User: The target is a DUF3486 family protein from Hyphomicrobiales.

Target sequence: MTLNIDDYDDYVDQDIRLIILRALAAEDNGAMHEGRLEIELKRFGYSKTREYIRNQLTFLEKTAGAVRNIVSGTVMVATIRKAGRAHLDRAQFLEGVKRPADPD

Starting antibody Fv, with heavy (HC) and light (LC) chains each numbered sequentially: VH: QVHLVQSGAEVKEPGSSVTVSCKASGGDFILHYYSWVRQAPGQGLEWMGGIFRLLKTVTSAQRFQGRVTFTADESTTTVYMDLSSLRSDDTAVYYCARGGLFVDDDDDEIRLRPIDSWGQGTLVTVSS VL: EIVMTQSPATLSLSSGERATLSCRASRSVSDYLAWYQQKPGQAPRLLIYDASKLATGFSARFAGSGSGTEFTLTISSLQSEDSAIYYCQQYFDDDLWTFGQGTKVEIK

Predicted structure:
């Protein structure tokens, strides 16, 4: 087998991070809790654990600077930041997040 | 579509207390800030404070310190304003209004903002 | 406390004219400024947020501008349904949101 599983896992992580940013940006408050994010990811064919989703939200906050995370009781809520919106608008790309497709 | 429906008008004696309720429907209750604004007859708008369940934040304008309490019931998606030690100049229409949050990227602070909906208002009359 | 001052107190114009409403803050509120429209017997409605962004459900005849301490609401072609009191409000200070005293817009 010549496939690199680490490259596939990196691709999946980066795709999920893009989906998360898009879901947040579509909300009037720019915010979504992890349970809603789980549902959004399932719509794209990704079935992921709560721990996995929290790990991606941590990456988006601490590494990418794209979101701010809030823990309320037992649930984590993410809210999109300016840098996350700039990535979606293709104004300034973030490392580790899949780039949004060029319209043309 | 968010609807904020408030409890009915009240007539109160000086020195008593009032509770005004505001039921939110059609939105993510815990993800929004619910503020209270009052308007005395013929006067402008006065912000009183509010509650944000996500952050467990309760803010009261200093002039109401010790007299106002904001609470929320997540199971009924209802917020409450309790105002005590009523006096005649507390006669007003009391509104609830929905707001939200944003991140101020200049200082990395979470801040509150207005978003959209107001309740229909609740007239509280304090007899003299 | 950030004091919000509106002018004029009353603006009386004919249908189709351009209305210009002013709002000044006692210190900078960045662009964290909202405008509300209130008709008699009704709750206020959010009209403009972030100084210049139009809220859902309002015509593009309404435009907000400004930043810092000076803000303007413009109604490009005044219509009868625009008769109302307009309030500005700062949300820069999360501990004390404050409103201007209002500008009443009347159609002659």
């Amino acid at each position: 087998m010549t496939l690199n599983i680490d490259d596939y896992d990196d691709y999946v992580d980066q795709d999920i991070r893009l989906i998360i940013l898009r879901a947040l940006a579509a909300e009037d408050n720019g915010a979504m809790h992890e349970g809603r994010l789980e549902i959004e990811l399932k719509r794209f064919g990704y079935s992921k654990t709560r721990e996995y989703i929290r790990n991606q939200l941590t990456f988006l906050e601490k590494t990418a600077g794209a979101v701010r995370n809030i823990v309320s009781g037992t649930v984590m809520v993410a809210t999109i930041r300016k840098a996350g919106r700039a990535h979606l608008d293709r104004a300034q790309f973030l490392e580790g997040v899949k780039r949004p497709a060029d319209p043309d | 579509q968010v609807h904020l429906v408030q409890s009915g008008a009240e007539v109160k004696e000086p020195g008593s207390s009032v509770t005004v309720s505001c039921k939110a429907s059609g939105g993510d209750f815990i993800l929004h800030y619910y503020s209270w604004v009052r308007q005395a007859p013929g006067q402008g708008l006065e912000w009183m404070g509010g509650i944000f369940r996500l952050l467990k934040t309760v803010t009261s304008a200093q002039r109401f310190q010790g007299r106002v309490t904001f609470t929320a019931d997540e199971s009924t998606t209802t917020v409450y304003m309790d105002l005590s030690s009523l006096r005649s100049d507390d006669t007003a229409v009391y509104y609830c209004a929905r707001g939200g949050l944003f991140v101020d990227d200049d200082d990395d602070e979470i801040r509150l903002r207005p978003i959209d909906s107001w309740g229909q208002g609740t007239l509280v009359t304090v007899s003299s | 406390e950030i004091v919000m001052t509106q002018s004029p107190a009353t603006l009386s114009l004919s249908s189709g004219e351009r209305a210009t409403l002013s709002c000044r803050a006692s210190r900078s509120v960045s662009d964290y400024l909202a405008w509300y429209q209130q008709k008699p017997g009704q709750a206020p409605r959010l009209l403009i947020y972030d100084a210049s962004k139009l809220a859902t459900g309002f015509s593009a005849r309404f435009a907000g501008s400004g930043s810092g301490t000076e803000f303007t609401l413009t109604i490009s072609s005044l219509q009868s349904e625009d008769s109302a009191i307009y309030y500005c409000q700062q949300y820069f200070d999360d501990d004390l949101w404050t409103f201007g005293q209002g500008t009443k817009v009347e159609i002659k």

Reply: All structures and binding outcomes here are model predictions, not assay measurements.

User: Is binding enhanced by HC p.Leu31Phe/p.Leu101Pro?

Reply: Yes, predicted binding is enhanced, making this the current lead. In CDR-H1, HC Phe31 keeps leucine's contacts with target Ala31 and Val77 and adds Met32, plausibly suiting this nonpolar patch. In CDR-H3, HC Pro101 leaves target Thr79 and rests against Asn29. Both positions lose backbone hydrogen bonds to target Asn29, but HC Phe102 gains one as the pose shifts. Neither change can take sole credit.

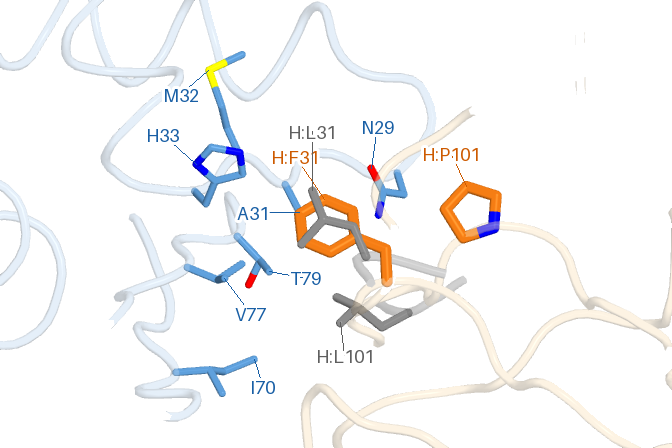
HC p.Leu31Phe/p.Leu101Pro near target Asn29, Ala31, Met32 and Val77, with old side chains gray, new ones orange and target residues blue. The close-ups each come from a single predicted structure, whose polar contacts are dashed; only those that persist from model to model count as bonds in the text.

User: Real talk, is HC p.Leu55Phe/p.Asp104Glu bad news for binding?

Reply: Yes, predicted binding suffers badly, with no reliable pose. HC Leu55 in CDR-H2 only grazes target Ile70, whereas Asp104 in CDR-H3 forms a salt bridge with target Arg68 and a hydrogen bond with Thr79. Glutamate keeps the charge but may be too long, or phenylalanine may be responsible.

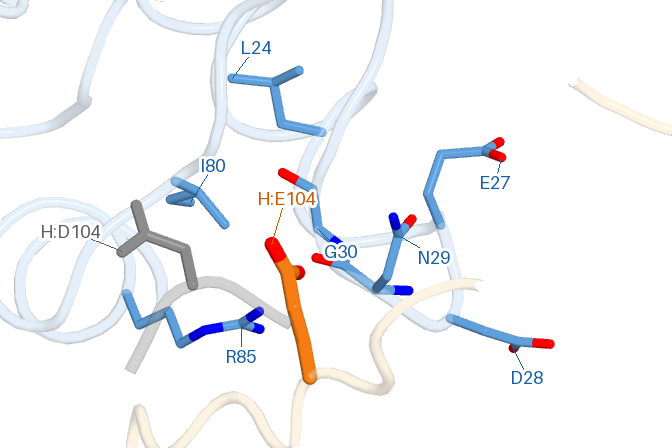
HC p.Asp104Glu overlaid on the earlier pose, near target Glu27, Asn29 and Ile80.

User: If built, would HC p.Asp28Tyr/p.Leu54Tyr beat the current lead?

Reply: Probably not; it is predicted to fall far short, without settling into a pose. HC Asp28 in CDR-H1 brushes target His33 and Arg36. HC Leu54 in CDR-H2 lies against target Ile70 and Val77, with a backbone hydrogen bond to Ser72. Tyrosine might fit that nonpolar spot poorly, though the changes can't be separated.

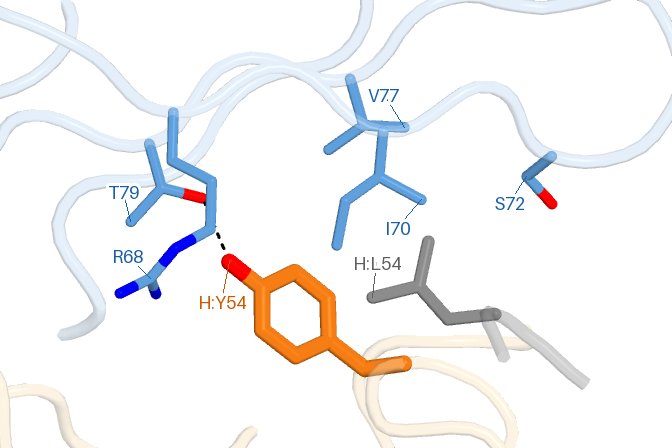
HC p.Leu54Tyr near target Ile70, Ser72 and Val77.

User: Evaluate the effect of HC p.Ile30Gln/p.Asp105Tyr on affinity.

Reply: Predicted affinity decreases sharply, and the placement becomes uncertain. In the current lead, HC Ile30 in CDR-H1 skims target Ser72, Val75 and Val77, while HC Asp105 in CDR-H3 skims target Arg68 and Arg81. Such light contacts don't explain so large a loss.

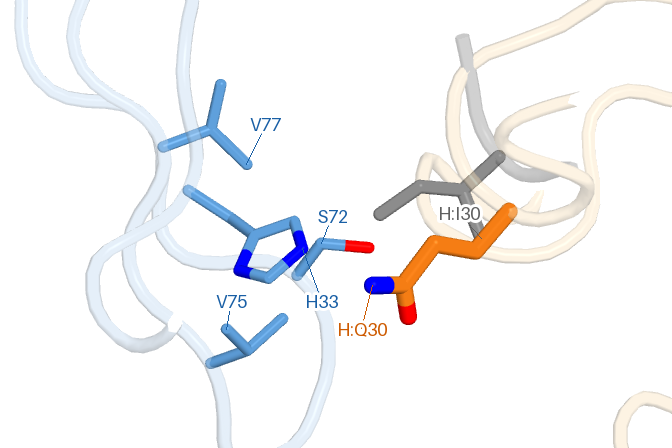
HC p.Ile30Gln overlaid on the earlier pose, near target Ser72, Val75 and Val77.

User: What consequence does HC p.Asp28Leu/p.Asp107Ser have for binding?

Reply: Modelled binding becomes much weaker, with no dependable pose. HC Asp28 has only marginal contact with target His33 and Arg36, as does HC Asp107 in CDR-H3 with target Lys82. Removing negative charge near basic residues could weaken longer-range attraction.

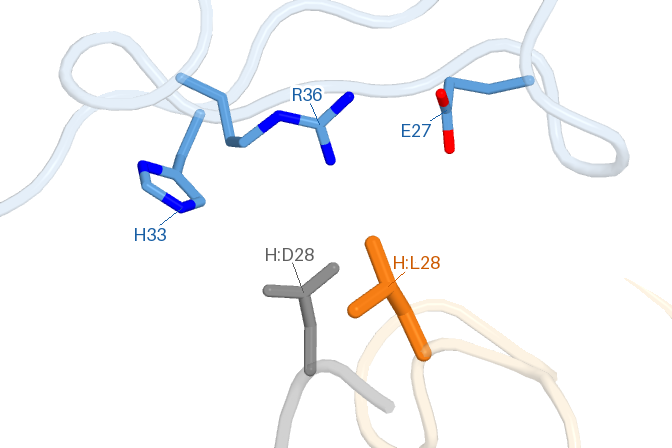
HC p.Asp28Leu near target Glu27, His33 and Arg36.

User: Does HC p.Asp104Leu enhance binding?

Reply: Yes, predicted binding is greatly enhanced, and this becomes the current lead. Leucine gives up aspartate's salt bridge to target Arg68 and hydrogen bond to Thr79, yet still nestles against both. It may suit their nonpolar portions while avoiding the cost of stripping water from a charge. The loop also adjusts: HC Val103 reaches target Asn29, HC Asp108 leans on target Arg81, and HC Asp106 trades its Arg81 contacts for a backbone hydrogen bond to target Lys82.

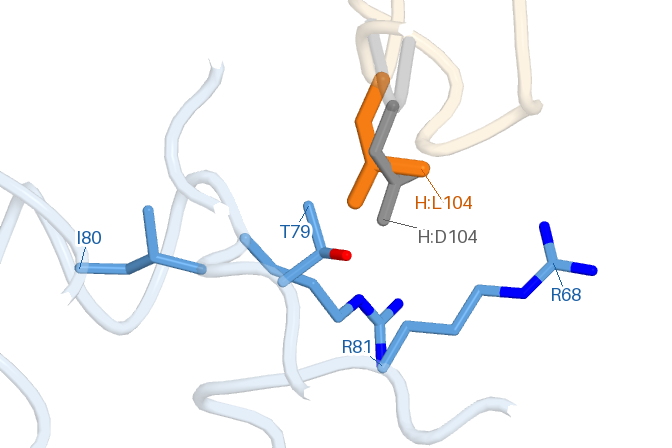
HC p.Asp104Leu near target Arg68, Thr79 and Arg81.

User: Is HC p.Arg53Thr/p.Asp106Gly bad news?

Reply: Yes, predicted binding suffers. In CDR-H2, HC Thr53 hardly reaches target Ser72, losing arginine's backbone hydrogen bond. HC Gly106 loses the bond to target Lys82, although HC Asp107 picks up contacts there. Since the lost bonds involve backbone, altered loop shape is a plausible cause.

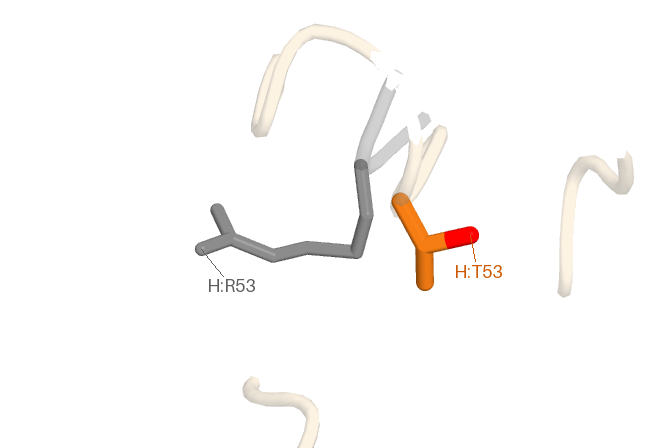
HC p.Arg53Thr, with no target residue close enough to draw.

User: Would HC p.Leu54Thr/p.Leu104His outdo the current lead?

Reply: Probably not; the prediction is far worse and yields no trustworthy pose. HC Leu54 covers target Ile70 and Val77, and HC Leu104 meets target Arg68 and Thr79. Both replacements are more polar, so either could undermine that packing.

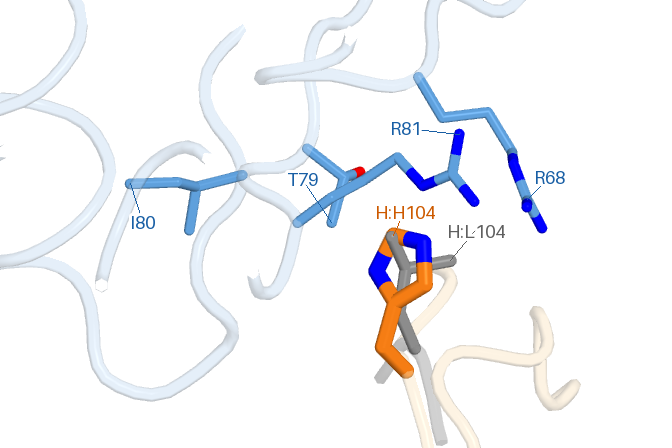
HC p.Leu104His near target Arg68, Thr79 and Arg81.

User: Evaluate HC p.Leu104Phe/p.Ile110Gln.

Reply: Computed affinity decreases steeply, leaving the pose unresolved. Phenylalanine brings a rigid ring where HC Leu104 fits against target Arg68 and Thr79. Glutamine brings a polar amide where HC Ile110, also in CDR-H3, lies on target Arg68 and Ile70. Crowding or lost hydrophobic contact could each account for it.

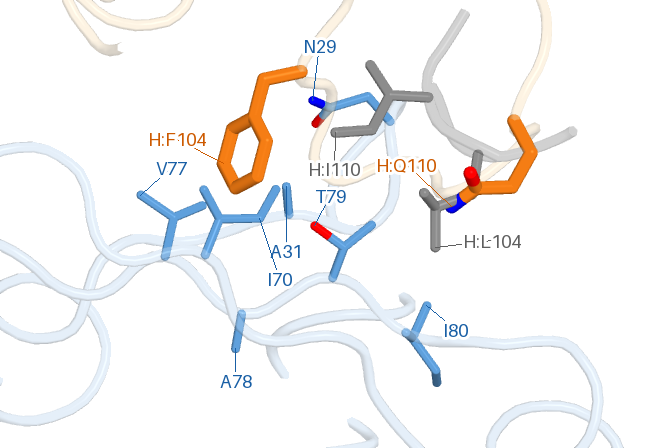
HC p.Leu104Phe/p.Ile110Gln overlaid on the earlier pose, near target Ile70, Val77 and Thr79.

User: What does HC p.Ile30Phe/p.Phe31Val do to binding?

Reply: Predicted binding becomes much weaker. HC Phe30 gains packing against target His33 and Val75, but HC Val31 only brushes target Asn29 and Val77, abandoning Ala31 and Met32. HC Arg53 also loses its bond to target Ser72. A ring at HC 30 apparently can't make up for the smaller side chain at 31, and may itself be disruptive.

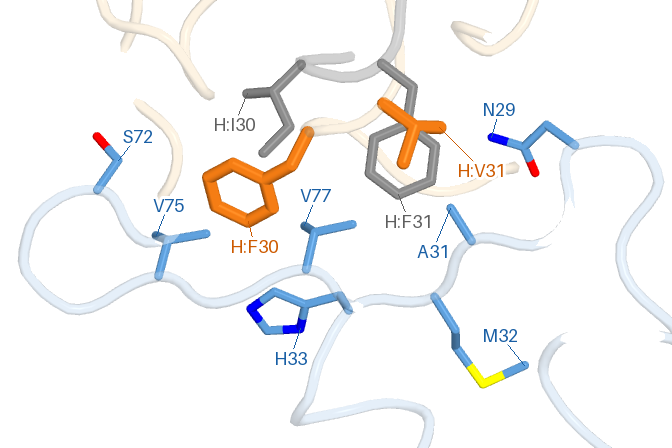
HC p.Ile30Phe/p.Phe31Val near target Ala31, Met32, His33 and Val75.

User: Is binding enhanced by HC p.Leu54Thr/p.Leu104Trp?

Reply: No, predicted binding is greatly diminished, with no clear pose. Tryptophan may be too bulky beside target Arg68 and Thr79. However, this design shares HC Thr54 with the histidine design, so reduced cover of target Ile70 and Val77 could explain both.

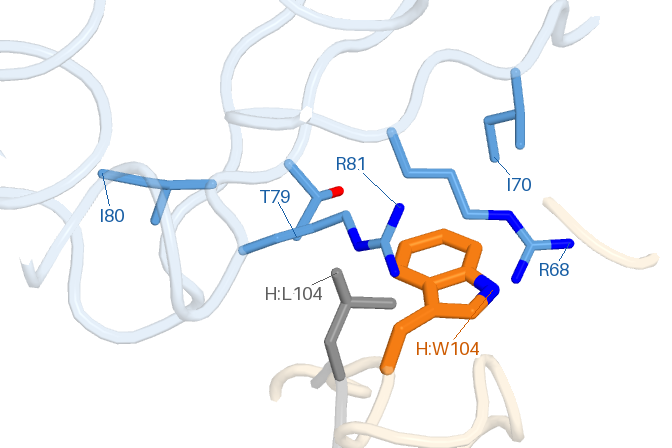
HC p.Leu104Trp near target Arg68, Ile70 and Thr79.

User: Real talk, does HC p.Pro101Tyr hurt?

Reply: Yes, modelled binding suffers heavily, and no convincing pose emerges. HC Pro101 sits against target Asn29 and restricts the CDR-H3 backbone. Tyrosine may crowd that spot or loosen the loop, though the starting leucine shows that proline isn't required for a pose.

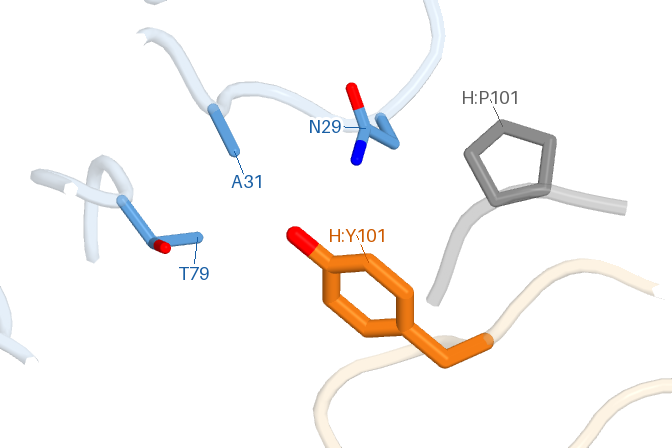
HC p.Pro101Tyr overlaid on the earlier pose, near target Asn29, Ala31 and Thr79.

User: Assuming HC p.Tyr33Arg/p.Asp108Glu were built, would it beat the current lead?

Reply: Most likely, yes; predicted binding improves, so it becomes the current lead. In CDR-H3, HC Glu108 keeps aspartate's salt bridge to target Arg81 and backbone hydrogen bond to Arg68. The longer side chain also reaches target Lys82 and hydrogen-bonds to its backbone. HC Asp28 gains a hydrogen bond to target His33. Neither residue at HC 33 in CDR-H1 steadily touches the target, but an indirect contribution remains possible.

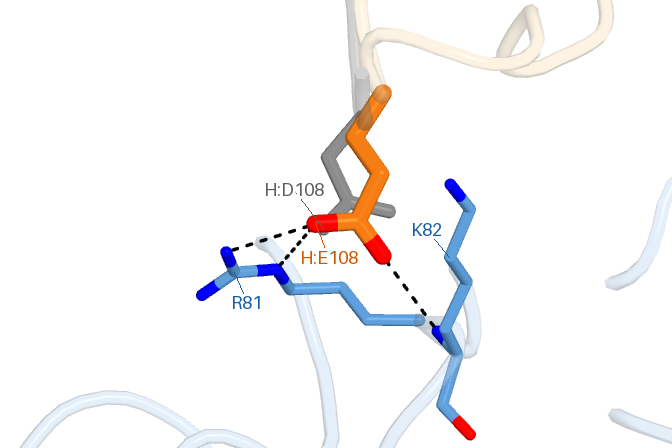
HC p.Asp108Glu near target Arg81 and Lys82.

User: Evaluate the effect of HC p.Asp28Arg/p.Pro101Thr.

Reply: Expected affinity decreases sharply, with no well-defined pose. Arginine replaces HC Asp28, the partner of target His33, and could repel nearby target Arg36. Threonine removes proline's constraint beside target Asn29. Either might be to blame.

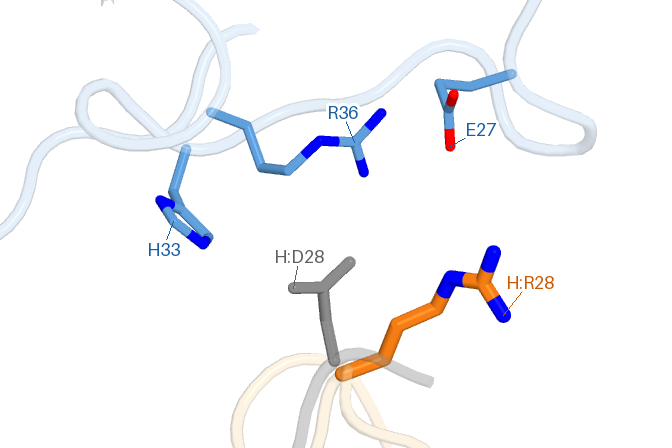
HC p.Asp28Arg overlaid on the earlier pose, near target Glu27, His33 and Arg36.

User: What consequence does HC p.Phe102His have?

Reply: Predicted binding becomes much weaker. Histidine keeps the backbone hydrogen bond to target Asn29 but loses phenylalanine's packing on target Ala31, Ile70 and Val77. HC Asp28 and Leu54 lose their hydrogen bonds too. A smaller, polar ring seems poorly matched to this hydrophobic patch.

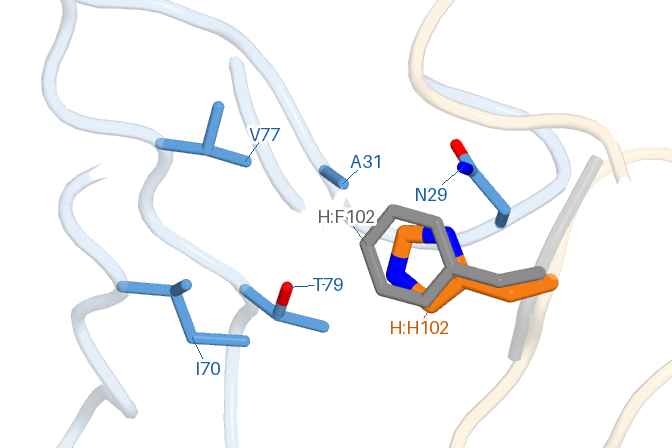
HC p.Phe102His near target Asn29, Ala31, Ile70 and Val77.

User: Which design is best overall, and what does this target want?

Reply: The best carries HC p.Leu31Phe/p.Tyr33Arg/p.Leu101Pro/p.Asp104Leu/p.Asp108Glu, with LC unchanged. It is predicted to bind far better than the start, through a confidently modelled interface.

Its sequence: VH: QVHLVQSGAEVKEPGSSVTVSCKASGGDFIFHRYSWVRQAPGQGLEWMGGIFRLLKTVTSAQRFQGRVTFTADESTTTVYMDLSSLRSDDTAVYYCARGGPFVLDDDEEIRLRPIDSWGQGTLVTVSS VL: EIVMTQSPATLSLSSGERATLSCRASRSVSDYLAWYQQKPGQAPRLLIYDASKLATGFSARFAGSGSGTEFTLTISSLQSEDSAIYYCQQYFDDDLWTFGQGTKVEIK

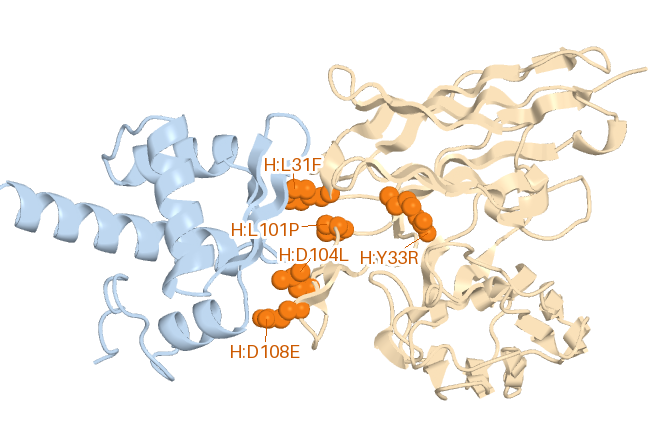
The final complex, with the target pale blue, the binder pale orange and side chains that differ from the start as orange spheres.

The predictions favor hydrophobic cover of the target strands bearing Ala31, Met32, Ile70, Val77 and Thr79. That means phenylalanine at HC 31 and 102, leucine at HC 54 and 104, and isoleucine at HC 110. Around this core, they favor HC Pro101 beside target Asn29, HC Glu108 reaching target Arg81 and Lys82, HC Asp28 facing target His33, and loops that preserve backbone hydrogen bonds to target Asn29, Ser72, Arg68 and Lys82.

Single changes give the clearest advice: prefer leucine to aspartate at HC 104, and avoid tyrosine at HC 101 and histidine at HC 102. Paired changes argue more tentatively against replacing HC Asp28, Leu54 or Ile110, shrinking HC Phe31, or putting rings at HC 104.